Side-chain substitutions in a minibinder against a glycosyltransferase 2-like protein

The target was a glycosyltransferase 2-like domain-containing protein from Gammaproteobacteria.

Target sequence: MAVNDLVSIIMPSYNSEFTIPESIDSVIYQKYSDWELIIVDDRSTDNTWQVIQKYADKYENIHAYQNKKNLGAGASRNFAIEKARGRFIAFLDSDDLWTEDKLAEQIPFMLENNYSLTYTHYSRFNSEEELSVVTAPEYTTYKKLMYSNVIGCLTAVYDTQALGKRYMPLIRKRQDMGLWLDILKDTPKAYCLPKPLAKYRMDSGMTANKFSVLSYQWKFYRDVVGLSLPRSLFTFSVYAVKGTMKHRTKRKS

Starting binder: MSPEERLAHAEREAQALVDAFEPYFDEWERIQRTGDNSEAAKRRDRTLREAAFRALRRFLPAPFQ

All structures and all shifts in binding described here were computed predictions, and none was checked by experiment.

The first design carried Pro63→Phe, in the binder's second helix, and came out far ahead of the start in the prediction. Proline had made no consistent contact, whereas phenylalanine lay against the target's Val241, Thr244, Met245 and Arg248, with a backbone hydrogen bond to Arg248. Binder Glu11 also met target Met245. The ring probably helped by covering a largely nonpolar stretch of helix. This design became the template, the base for further substitutions.

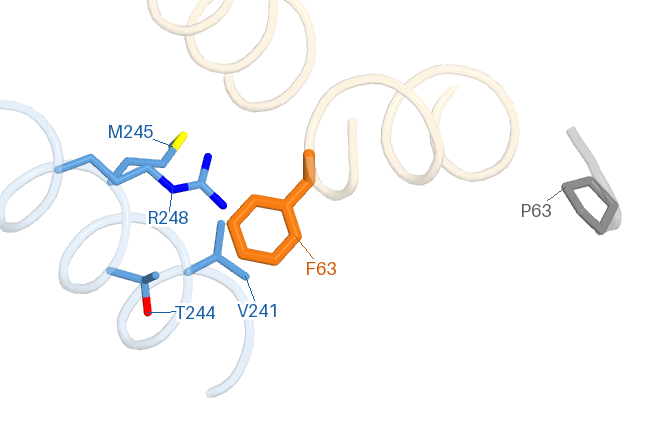
Pro63→Phe near target Val241, Thr244, Met245 and Arg248 (blue), with the old binder overlaid on the new pose, the old side chain gray and the new one orange. The close-ups each come from a single predicted structure, whose polar contacts are dashed; a bond that most other predictions lack is treated as absent in the text.

Val18→Ile, in the binder's first helix, was computed to be about neutral. Both side chains rested on the target's Tyr147 and Val238, so the extra carbon seemed to add little. The template kept valine.

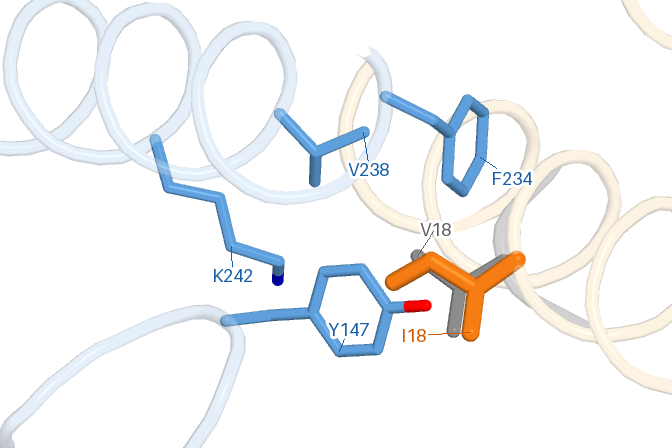
Val18→Ile beside target Tyr147, Phe234, Val238 and Lys242.

Asp26→Gln came out behind the template in the prediction and was dropped. Aspartate had formed a salt bridge with target Arg231, while neutral glutamine only grazed that residue and Lys143, suggesting that the charge mattered. Binder Glu22 also lost its hydrogen bond to target Tyr147, and binder Phe63 its packing against Arg248.

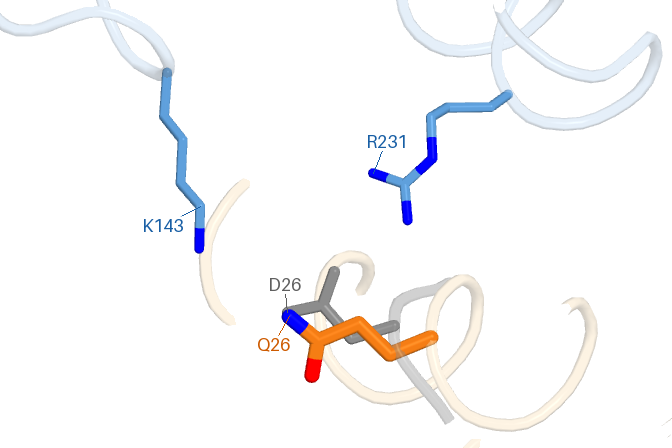
Asp26→Gln with target Lys143 and Arg231.

Glu22→Leu was computed to be strongly unfavorable. Glutamate had formed salt bridges with the target's Lys143 and Arg231 and a hydrogen bond with Tyr147. Leucine's side chain can make neither kind of bond, which may explain why the binder could no longer be placed reliably.

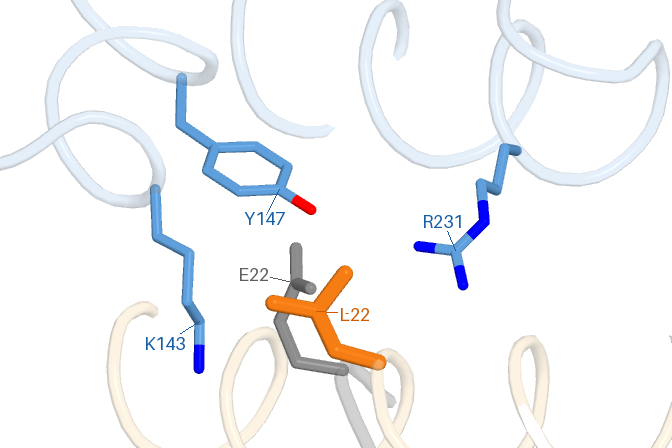
Glu22→Leu near target Lys143, Tyr147 and Arg231.

With Trp28→Met/Glu29→Lys, the design fell far behind in the prediction. In the template, tryptophan had leaned on target Pro230, while glutamate hydrogen-bonded to Ser228 and paired with Arg231. The variant had no dependable binding geometry. Lysine may have repelled the arginine, but that effect could not be separated from the loss of the tryptophan ring.

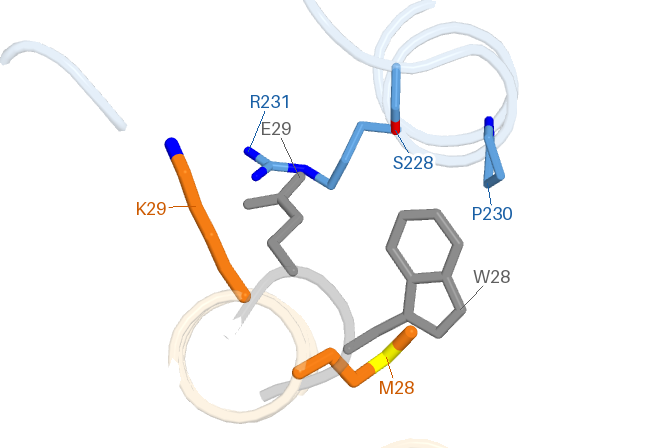
Trp28→Met/Glu29→Lys beside target Ser228, Pro230 and Arg231.

Glu22→Phe/Phe63→Trp was computed to be highly unfavorable. It removed the acid that had engaged target Lys143, Tyr147 and Arg231 and enlarged the ring beside Val241 and Met245, leaving the binder's placement uncertain. Losing Glu22 had already been costly alone, so this said little about tryptophan at position 63.

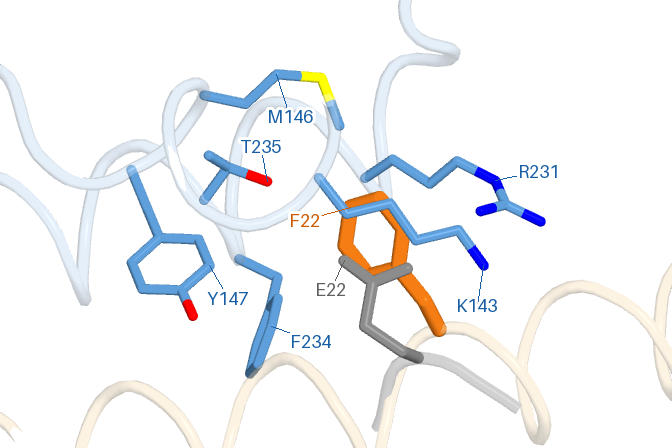
Glu22→Phe among target residues including Lys143, Tyr147 and Arg231.

The prediction put Phe25→Met/Phe63→Asp far behind the template. Methionine retained Phe25's contacts with target Arg231 and Phe234 but missed Pro230. Aspartate found no lasting partner, and binder Glu11 parted from target Met245. Uncovering the patch beneath Phe63 was a plausible cause, although both substitutions may have contributed.

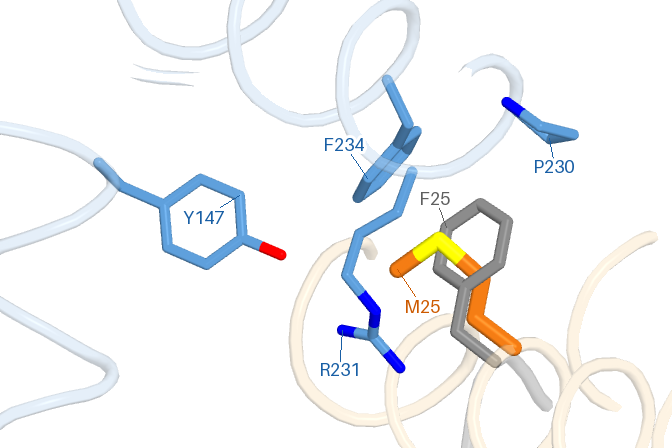
Phe25→Met with target Tyr147, Pro230, Arg231 and Phe234.

Ala14→Leu/Phe21→Tyr was computed to be favorable. Alanine had only brushed target Met245, whereas leucine reached Val238, Val241 and Lys242. Tyrosine sat against target Phe234, as phenylalanine had. The contacts pointed to better nonpolar packing at position 14, though neither substitution was tested alone. Both entered the template.

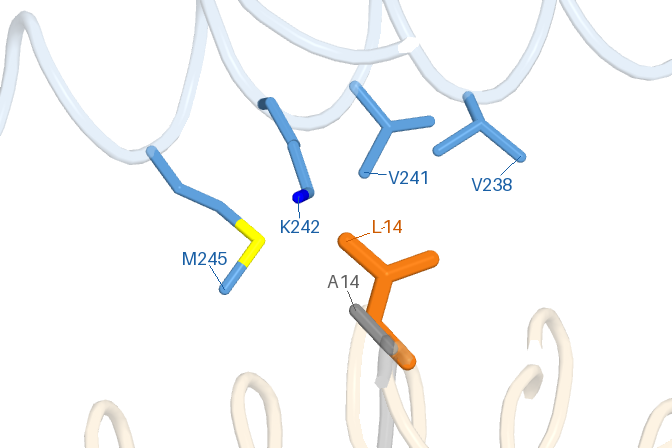
Ala14→Leu near target Val238, Val241, Lys242 and Met245.

Val18→Ala came out behind this new template in the prediction. Valine had touched the target's Tyr147, Phe234 and Val238, but alanine reached only Tyr147, probably leaving the site underfilled. Elsewhere, binder Leu14 gained contact with target Met245, while binder Phe59 lost contact with Val241.

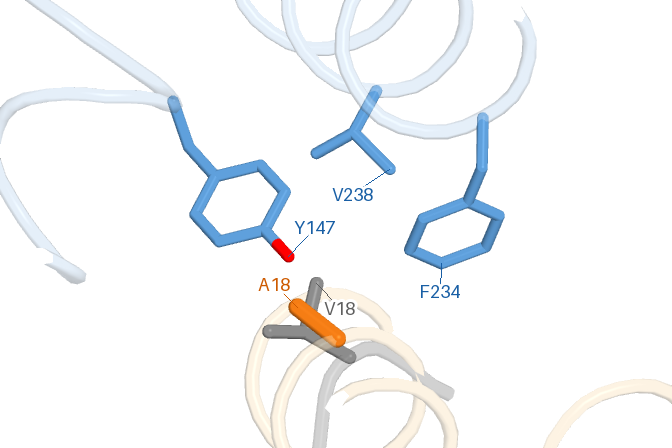
Val18→Ala beside target Tyr147, Phe234 and Val238.

For Val18→Lys/Tyr21→Leu, the computed effect was strongly unfavorable. Both original residues had pressed against target Phe234, and no trustworthy arrangement of the complex emerged without them. Burying a charge among nonpolar groups is usually costly, though losing the aromatic ring may also have mattered.

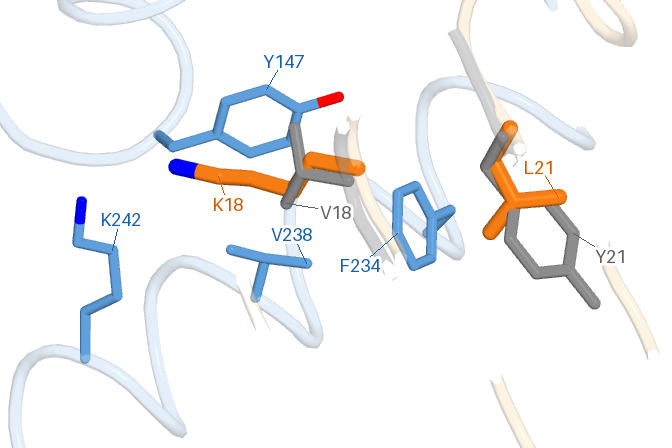
Val18→Lys/Tyr21→Leu with target Tyr147, Phe234, Val238 and Lys242.

Leu14→Gln/Asp26→Gln came out far behind in the prediction. Gln14 stayed against target Val238 and Lys242, hydrogen-bonding to the latter, but lost Val241. Gln26 gave up the salt bridges to target Lys143 and Arg231, and binder Glu22 separated from Tyr147. Asp26→Gln alone had been less damaging on an earlier template, hinting that a polar residue at position 14 added to the cost.

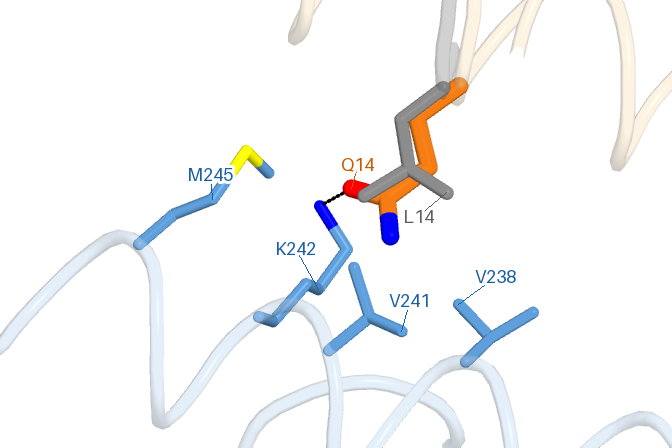
Leu14→Gln near target Val238, Val241, Lys242 and Met245.

Val18→Trp was computed to be unfavorable by a wide margin. Tryptophan kept valine's partners and added the target's Lys143, Met146 and Thr235, but binder Glu22 lost both its packing and its hydrogen bond with target Tyr147. The bulky ring apparently gained its contacts at the expense of a more valuable neighbor.

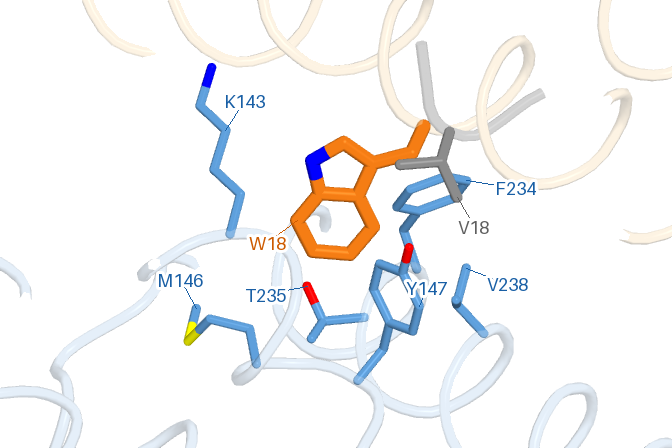
Val18→Trp among target Lys143, Met146, Tyr147, Phe234, Thr235 and Val238.

The design with Gln15→Asp/Glu22→Ile landed far behind in the prediction. Asp15 formed a salt bridge with target Lys242, which glutamine had scarcely reached, and binder Asp19 formed another with Lys144. Ile22 still lay against target Lys143 and Tyr147 but lacked glutamate's salt bridges and hydrogen bond. New charge pairs elsewhere seemed unable to replace those bonds.

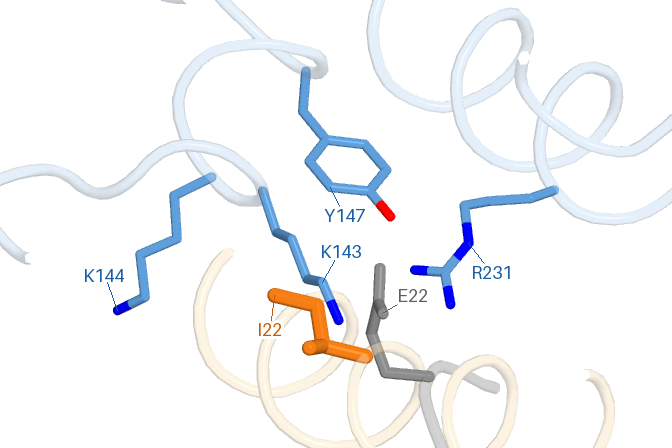
Glu22→Ile beside target Lys143, Lys144, Tyr147 and Arg231.

Glu22→Asp/Glu29→Phe was computed to be very unfavorable. Aspartate kept the hydrogen bond to target Tyr147 and made a backbone hydrogen bond with Arg231, but lost the salt bridges, perhaps because it was too short. Phe29 rested on target Ser228 without glutamate's hydrogen bond to it or salt bridge to Arg231. Either loss could have contributed.

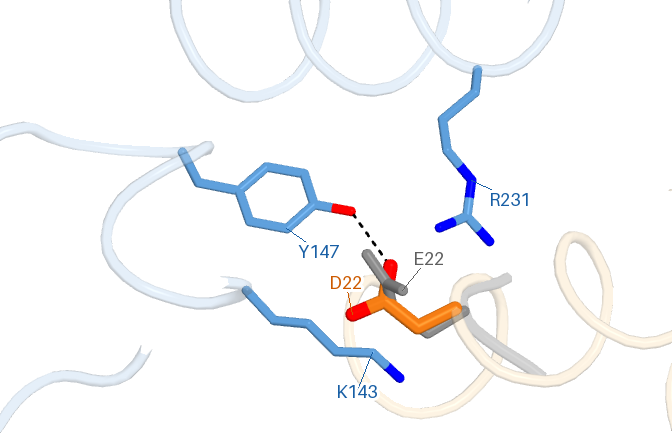
Glu22→Asp with target Lys143, Tyr147 and Arg231.

Val18→Ile/Phe25→Leu came out ahead in the prediction, and both substitutions were kept. Like the residues they replaced, isoleucine contacted target Tyr147, Phe234 and Val238, and leucine contacted Pro230, Arg231 and Phe234, so the contacts did not explain the gain. The earlier neutral result for Val18→Ile hinted at a role for leucine, but the template had since changed.

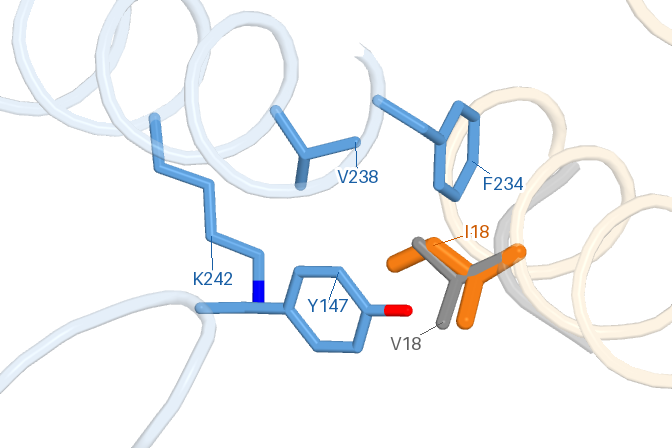
Val18→Ile near target Tyr147, Phe234, Val238 and Lys242.

The best design overall combined Ala14→Leu/Val18→Ile/Phe21→Tyr/Phe25→Leu/Pro63→Phe. It came out far ahead of the start in the prediction, with a confidently modelled interface.

Final binder: MSPEERLAHAERELQALIDAYEPYLDEWERIQRTGDNSEAAKRRDRTLREAAFRALRRFLPAFFQ

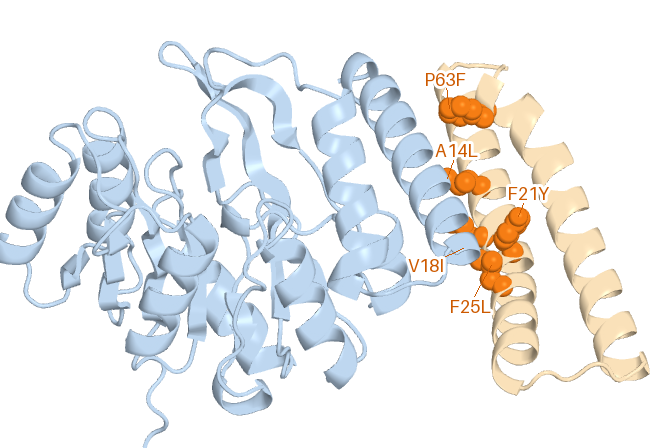
The final complex, with the target pale blue, the binder pale orange and side chains that differ from the start as orange spheres.

Against this target, the predictions favored nonpolar coverage of the helix running from Pro230 to Thr249. On the binder, that meant phenylalanine at position 63 against target Val241 and Met245, leucine at 14 against Val238 and Val241, and valine or isoleucine at 18, where alanine appeared too small and tryptophan too large. An aromatic ring at 21, leucine at 25 and tryptophan at 28 completed this surface, although those positions were varied only in pairs.

The predictions also favored acidic residues facing the target's Lys143 and Arg231: above all binder Glu22, which also bonded to target Tyr147, then Asp26 and, less certainly, Glu29. They disfavored designs that neutralized, shortened or reversed these acids, or that put polar or charged side chains at binder positions 14, 18 or 63, though much of that evidence also came from paired substitutions.